User: The target is the stress responsive alpha-beta barrel domain-containing protein from Vandammella animalimorsus.

Target sequence: MQLHIVLMAFHATPSDELQQHIDTAFRRMPALCEGLLRYELVKNHSSTSAQYSHALLSVFASPGHLSAYRVSPEHDALMQLLKPHVREIVVLDTPWPASLSTLPA

Starting nanobody, numbered sequentially: QVQLQESGGGLVQAGGSLRLSCAASGSNVRESNVTWYRQAPGKQREWVATMFIKGSLVYASSVEGRFTLSRDNAKNTVYLQMNSLKPEDTAVYYCNLLNVDGEYWGQGTQVTVSS

Folding the sequences together gives this model.
């Protein structure tokens, strides 16, 4: 499995309406993209690097599914939604750590 | 209203087989990702396997080669065939359905594998 994380800095704090729109679009992505297991927008609660107020946390079944997602029409549509609002991103791609699967609830 | 009903659990000896069913109403399994999770007492819920809308099948490494997903669209039902069962497979098994409208859970079915 592949972990794909995108830290996002917005030009301005998203309005409640924009936040709902993004949440709805994110919630639909696993049903639209093959091999996409998880796709969640989370808030950054850290005081370090707080300009990155939000992050995408996503899990793909394979590197091939992540690669297909990046060139998909669904990804392009989501990028068009976000692009006017997002100033800067930082991306982490890593294989899913096996040790995370054994953490307690 | 979407409802999921798991069935097919029970008591079986190690090395045995069971077939779990997840019957859906209020939504179509062919238009959803269908995932099986399991939870043993005192442990976190564990991902087992997913059937994606376009038919891709993905299994956790602990069950790959032993468990098989299949779908019957006419019955609106997904199956988990569990072969070569081990005591470590003992858990409550939950069906999860995810589509553009939302995420839905069944109530679970108990699988107990005796050594």
């Amino acid at each position: 499995m592949q972990l794909h994380i995108v830290l996002m800095a917005f030009h301005a704090t998203p309005s409640d309406e924009l936040q709902q729109h993004i949440d709805t679009a994110f919630r639909r992505m696993p049903a639209l993209c093959e091999g996409l297991l998880r796709y969640e927008l989370v808030k950054n609660h850290s005081s370090t690097s707080a300009q990155y107020s939000h992050a995408l946390l996503s899990v793909f079944a394979s590197p091939g599914h992540l690669s297909a997602y990046r060139v998909s029409p669904e990804h392009d549509a989501l990028m068009q939604l976000l692009k006017p609002h997002v100033r800067e991103i930082v991306v982490l791609d890593t294989p899913w750590p096996a040790s995370l699967s054994t953490l307690p609830a | 209203q979407v409802q999921l009903q798991e069935s097919g659990g029970g008591l079986v000896q190690a090395g045995g087989s069971l077939r779990l069913s997840c019957a859906a109403s209020g939504s179509n399994v062919r238009e959803s990702n269908v995932t099986w999770y399991r939870q043993a007492p005192g442990k976190q819920r564990e991902w087992v396997a997913t059937m994606f809308i376009k038919g891709s099948l993905v299994y956790a490494s602990s069950v790959e080669g032993r468990f098989t997903l299949s779908r019957d669209n006419a019955k609106n039902t997904v199956y988990l065939q569990m072969n070569s069962l081990k005591p470590e497979d003992t858990a409550v098994y939950y069906c999860n359905l995810l589509n553009v409208d939302g995420e839905y859970w069944g109530q679970g079915t108990q699988v107990t594998v005796s050594s």

Reply: All structures and binding changes here are a computational model's predictions, not experimental observations.

User: The binder's I53 rests on target A31, G55 grazes target E34, and V100 lies against target R28. Does I53W+G55N+V100Y improve predicted binding?

Reply: No, it makes it far worse, with no reliable binding pose. All three changes add bulk, so crowding is plausible, but none can be singled out.

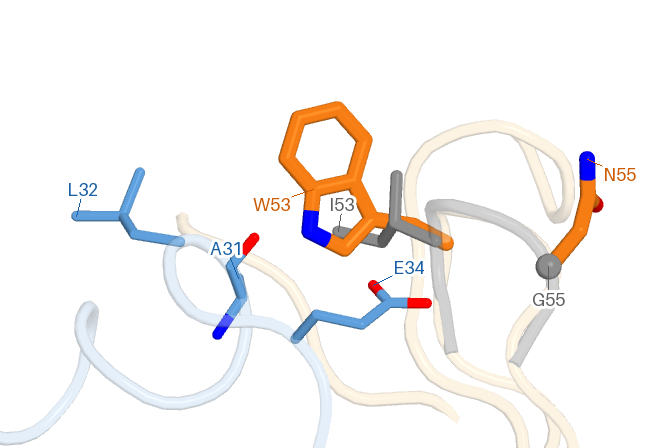
I53W and G55N near target A31, L32 and E34, overlaid on the earlier pose, with old side chains gray, new ones orange and target residues blue. Throughout, dashed lines are the polar contacts of just the one model drawn; the discussion ignores those that don't recur across predictions.

User: Binder V58 packs against target A61, and binder E103 just reaches target R38. What's V58A+E103Q likely to do to binding?

Reply: Likely diminish it greatly, as no convincing complex emerges. The variant trims a hydrophobic contact and removes a charge near an arginine, but such modest contacts don't readily explain so large a drop.

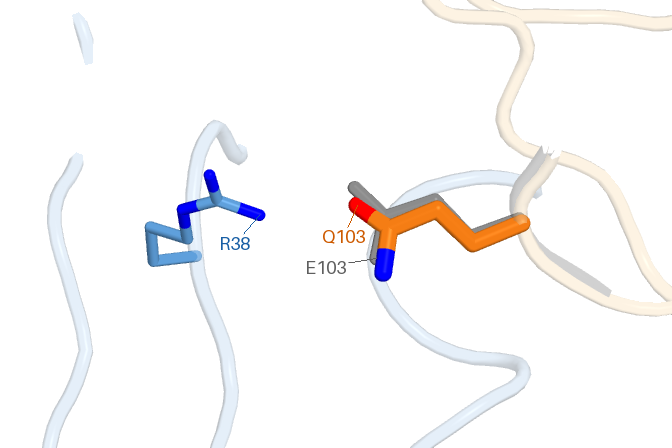
E103Q beside target R38, overlaid on the earlier pose.

User: Binder F52 lies across target E34, G35, L36 and L37, while I53 meets target A31. Would F52Y+I53A lose grip?

Reply: Yes, its predicted grip loosens sharply and its placement becomes uncertain. The added hydroxyl may fit poorly against that loop, or alanine may leave A31 uncovered.

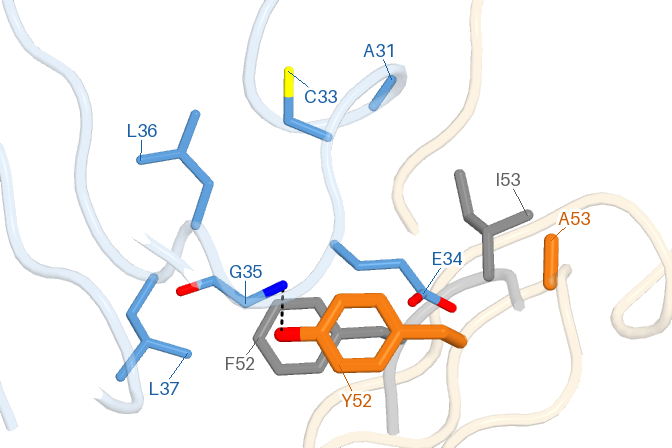
F52Y and I53A with target A31 and C33 through L37.

User: Binder T50 sits against target L37, and V100 against target R28. Does T50I+V100M make this a weaker binder?

Reply: Yes, far weaker in the model, with no dependable pose. Isoleucine might seem a natural partner for leucine, but either larger side chain could overfill its space.

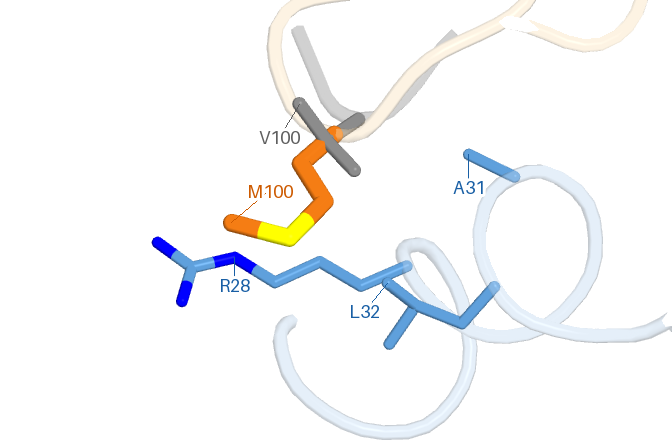
V100M near target R28, A31 and L32.

User: Rate T50M+V100I, at those same contacts with target L37 and R28.

Reply: Very harmful, most likely. Again the model cannot place the binder with confidence. Flexible methionine and branched isoleucine do no better with their positions swapped, which suggests limited room at one or both sites.

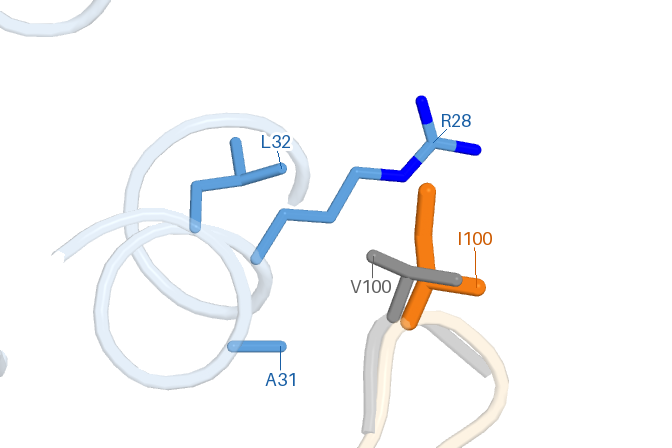
V100I near target R28, A31 and L32, overlaid on the earlier pose.

User: Binder I53 leans on target A31, and E103 brushes target R38. Does I53R+E103Q improve predicted binding?

Reply: Yes, and this variant becomes the current lead. R53 hydrogen-bonds to the backbone of target A31 and L32, and its own backbone bonds to target E34. Q103 makes no lasting contact. Binder S56 gains a bond to target H65 and L98 packs on A31, while T50 eases off L37.

A31 and L32 end a helix, where exposed carbonyl oxygens suit arginine's hydrogen-bond donors. That probably drives the gain, though the two changes aren't separated.

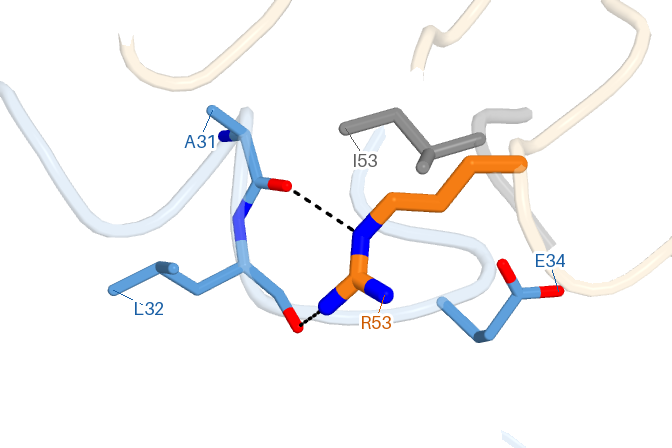
I53R with target A31, L32 and E34.

User: In the current lead, N33 bonds to the backbone of target P30, R53 to target A31, L32 and E34, and S56 to target E34 and H65. What's N33K+R53I+S56G likely to do to binding?

Reply: Likely diminish it severely, leaving no trustworthy pose. Isoleucine and glycine lack side-chain hydrogen bonding, and lysine may overshoot P30, so several polar anchors are threatened at once.

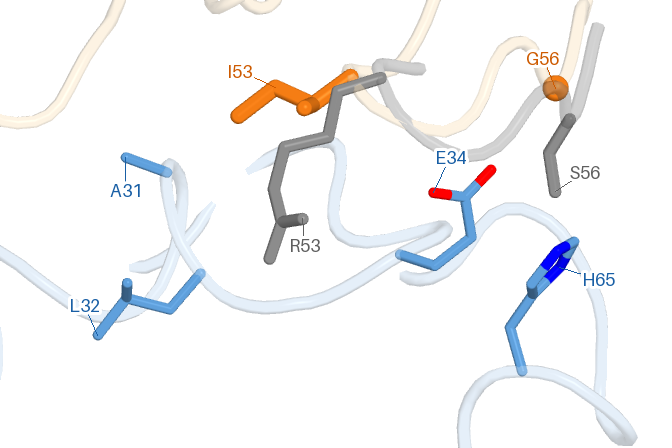
R53I and S56G with target A31, L32, E34 and H65.

User: Would N33R+R53P lose grip, given N33's bond to target P30 and R53's to target A31, L32 and E34?

Reply: Yes, its predicted grip loosens, though a pose survives. R33 bonds to the backbone of target L36 and L37 instead, and P53 only skims E34. Binder V58 picks up target L37, and V100 target L32. Proline donates no hydrogen bonds, and the new contacts apparently don't make up for those lost.

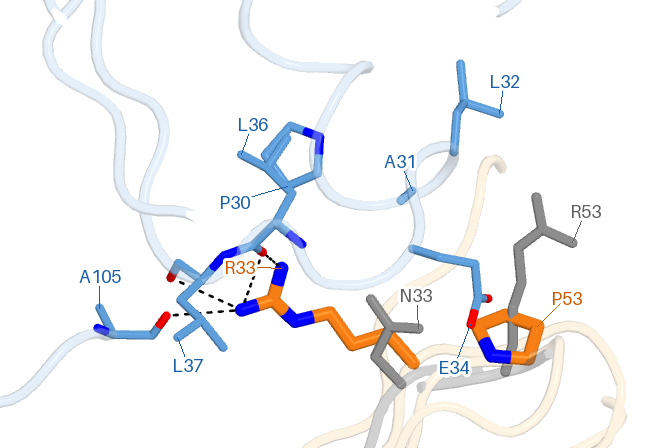
N33R and R53P with target P30, A31, L32, E34, L36, L37 and A105.

User: Binder T50 now only grazes target L37, while F52 covers target E34 through L37. Does T50L+F52S make this a weaker binder?

Reply: Yes, much weaker by prediction, with no settled pose. Serine cannot supply the ring's broad surface, and a leucine nearby seems unable to substitute.

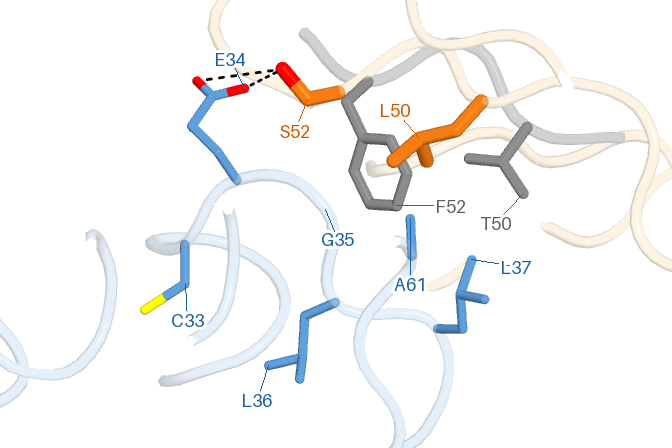
F52S and T50L with target C33 through L37 and A61.

User: Rate F52W+G55Y+V100L. Besides F52's patch on that target loop, G55 brushes target E34, and V100 lightly meets target R28, A31 and L32.

Reply: Strongly harmful, most likely, and the binder finds no reliable position. Keeping an aromatic ring at 52 isn't enough here, perhaps because three enlarged residues hold the surfaces apart.

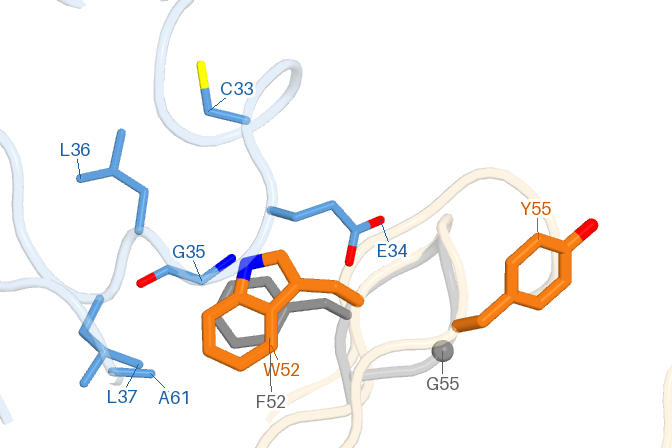
F52W and G55Y with target C33 through L37 and A61.

User: Binder N28 and L57 make no steady contact with the target, and V58 rests on target A61. Does N28T+L57T+V58A improve predicted binding?

Reply: Yes, and it becomes the current lead, keeping R53 and Q103. Neither threonine engages the target, and A58 barely reaches A61, but binder F52 now packs against that residue. The smaller alanine may let the ring settle in. However, V58A was also in a variant that fared badly, so context seems to matter, and the threonines could help indirectly.

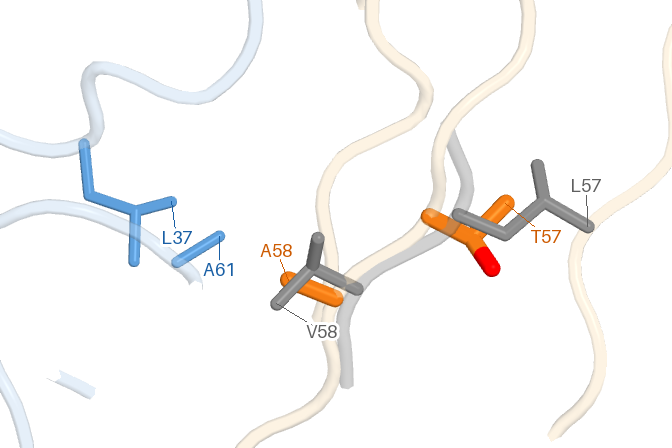
V58A and L57T with target L37 and A61.

User: Binder R53 bonds to the backbone of target A31 and L32, and N99 grazes A31. What's R53P+N99D likely to do to binding?

Reply: Likely diminish it a great deal. P53 only brushes target P30, A31 and E34, D99 still grazes A31, and binder G55 loses a backbone bond to E34. Binder T50 gains packing on target L37, and W105 on target A105. Losing the bonds to the helix end probably outweighs that, though the new negative charge could also hurt.

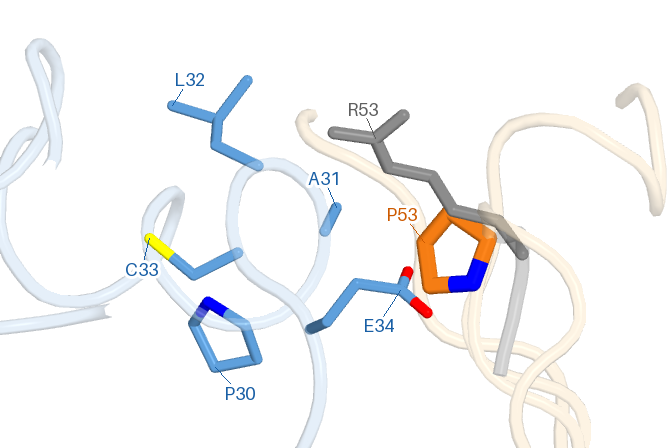
R53P with target P30 through E34.

User: Binder F52 covers target E34 through L37 plus A61. G55 and S56 both bond to E34, and S56 also to target H65. Would F52N+G55Y+S56N lose grip?

Reply: Yes, its modelled grip loosens drastically, with no credible pose. The variant removes the ring and enlarges two small residues around E34, probably disrupting both packing and hydrogen bonds.

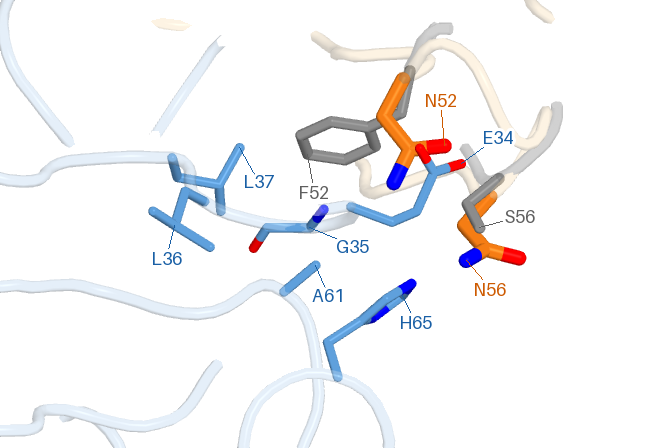
F52N and S56N with target E34 through L37, A61 and H65, overlaid on the earlier pose.

User: Does F52V+N99D+V100F make this a weaker binder? F52 holds that same patch, N99 skims target A31, and V100 skims target A31 and L32.

Reply: Yes, it is predicted to be far weaker, with no clear placement. Valine is hydrophobic but probably too short to span the patch. The charge at 99 and ring at 100 may add to the cost.

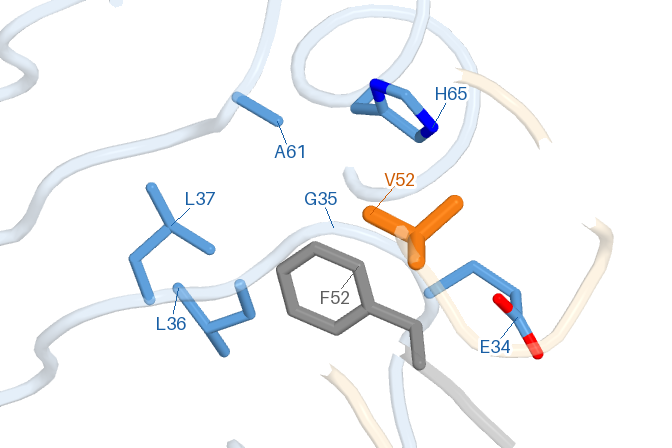
F52V with target E34 through L37, A61 and H65.

User: Rate F52I+L98M+V100F. It changes F52 on the target loop, V100 beside the target helix, and L98, which packs on target P30 and A31.

Reply: Very harmful, most likely, again without a dependable pose. Branched isoleucine may not lie against the loop as a flat ring does, though the changes facing the helix could equally be responsible.

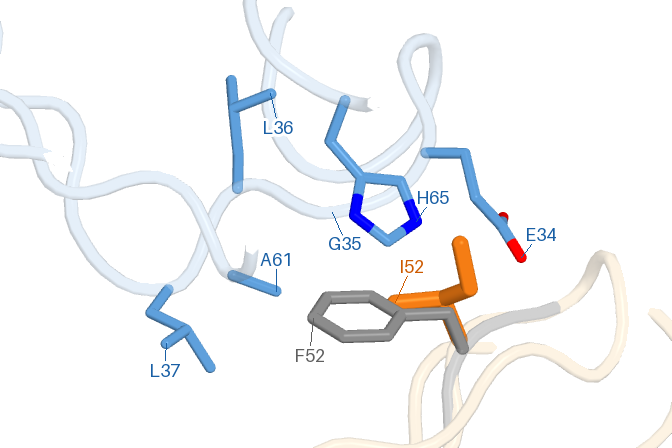
F52I with target E34 through L37, A61 and H65, overlaid on the earlier pose.

User: Binder T50 brushes target L37, R53 bonds to target A31 and L32, and V100 grazes those two. Does T50L+R53H+V100L improve predicted binding?

Reply: No, it makes it far worse, and no convincing complex forms. Histidine can donate hydrogen bonds but lacks arginine's reach, and both leucines add bulk where larger residues have repeatedly accompanied losses.

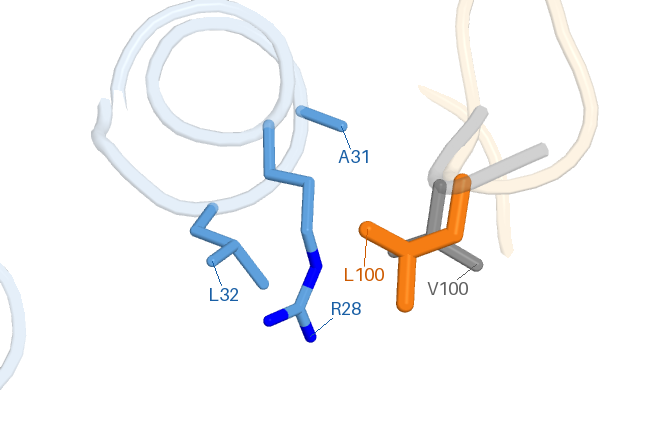
V100L near target R28, A31 and L32.

User: With F52 on target E34 through L37 and A61, and G55's backbone bonded to E34, what's F52S+G55K likely to do to binding?

Reply: Likely diminish it heavily, leaving the pose unresolved. Lysine could in principle pair with E34, but the ring is gone, and this turn may need glycine's backbone freedom.

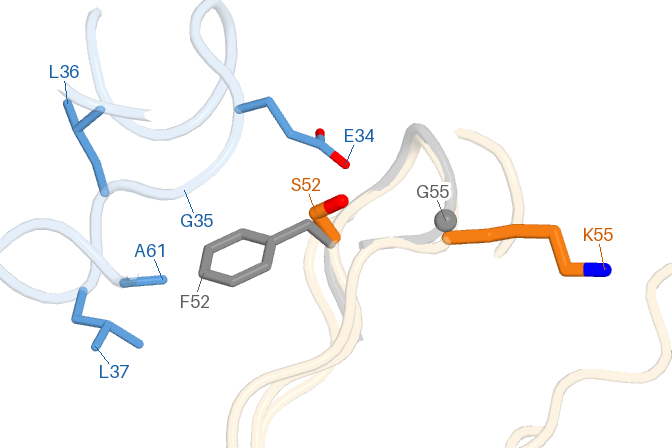
F52S and G55K with target E34 through L37 and A61, overlaid on the earlier pose.

User: Binder R53 holds the backbone of target A31 and L32, while Q103 has no steady partner. Would R53P+Q103D lose grip?

Reply: Yes, its predicted grip loosens greatly, with no reliable pose. Every variant carrying R53P falls behind, which points to the missing arginine bonds or a stiffened loop, though aspartate's share is unknown.

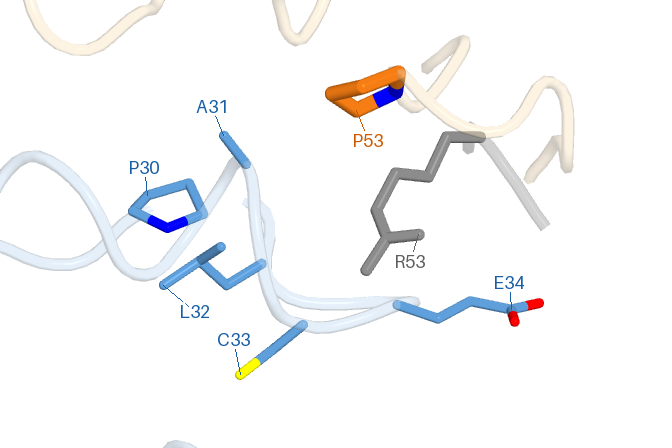
R53P with target P30 through E34.

User: Which design is best overall, and what does this target want from a binder?

Reply: The best carries N28T+I53R+L57T+V58A+E103Q. It is predicted to bind far better than the start, with moderate confidence in its interface.

Final sequence: QVQLQESGGGLVQAGGSLRLSCAASGSTVRESNVTWYRQAPGKQREWVATMFRKGSTAYASSVEGRFTLSRDNAKNTVYLQMNSLKPEDTAVYYCNLLNVDGQYWGQGTQVTVSS

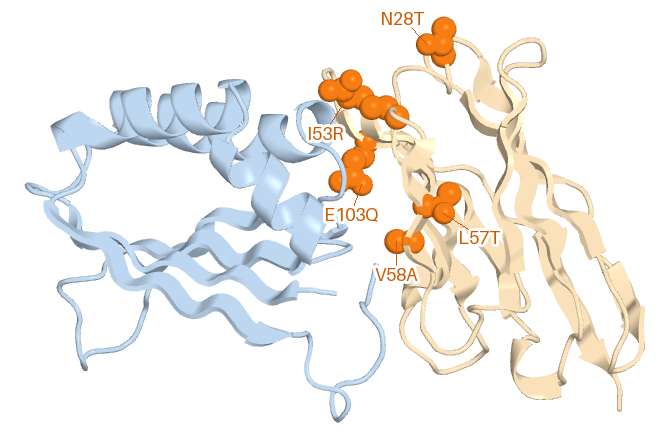
The final complex, with the target pale blue, the binder pale orange and side chains that differ from the start as orange spheres.

The predictions favor a binder whose CDR2 grips the target's helix end and the loop after it. That means a long hydrogen-bond donor, arginine, at 53 for target A31 and L32, and phenylalanine at 52 across target E34 through L37 and A61. The backbone of binder K54, G55 and S56 holds E34, with the small serine also bonding to target H65. Alanine at 58 suits this arrangement.

Around that core, the binder's short, polar N33 bonds to target P30, and hydrophobic L98 covers P30 and A31. In the framework, W47 packs on target M1, L37 and L103, and joins Y37, R45 and E46 in holding the target's C-terminal tail.

The predictions disfavor replacing F52, giving up R53, long basic residues at 33, and extra bulk at 50, 55 or 100. Every variant combines changes, so these are recurring patterns rather than isolated effects.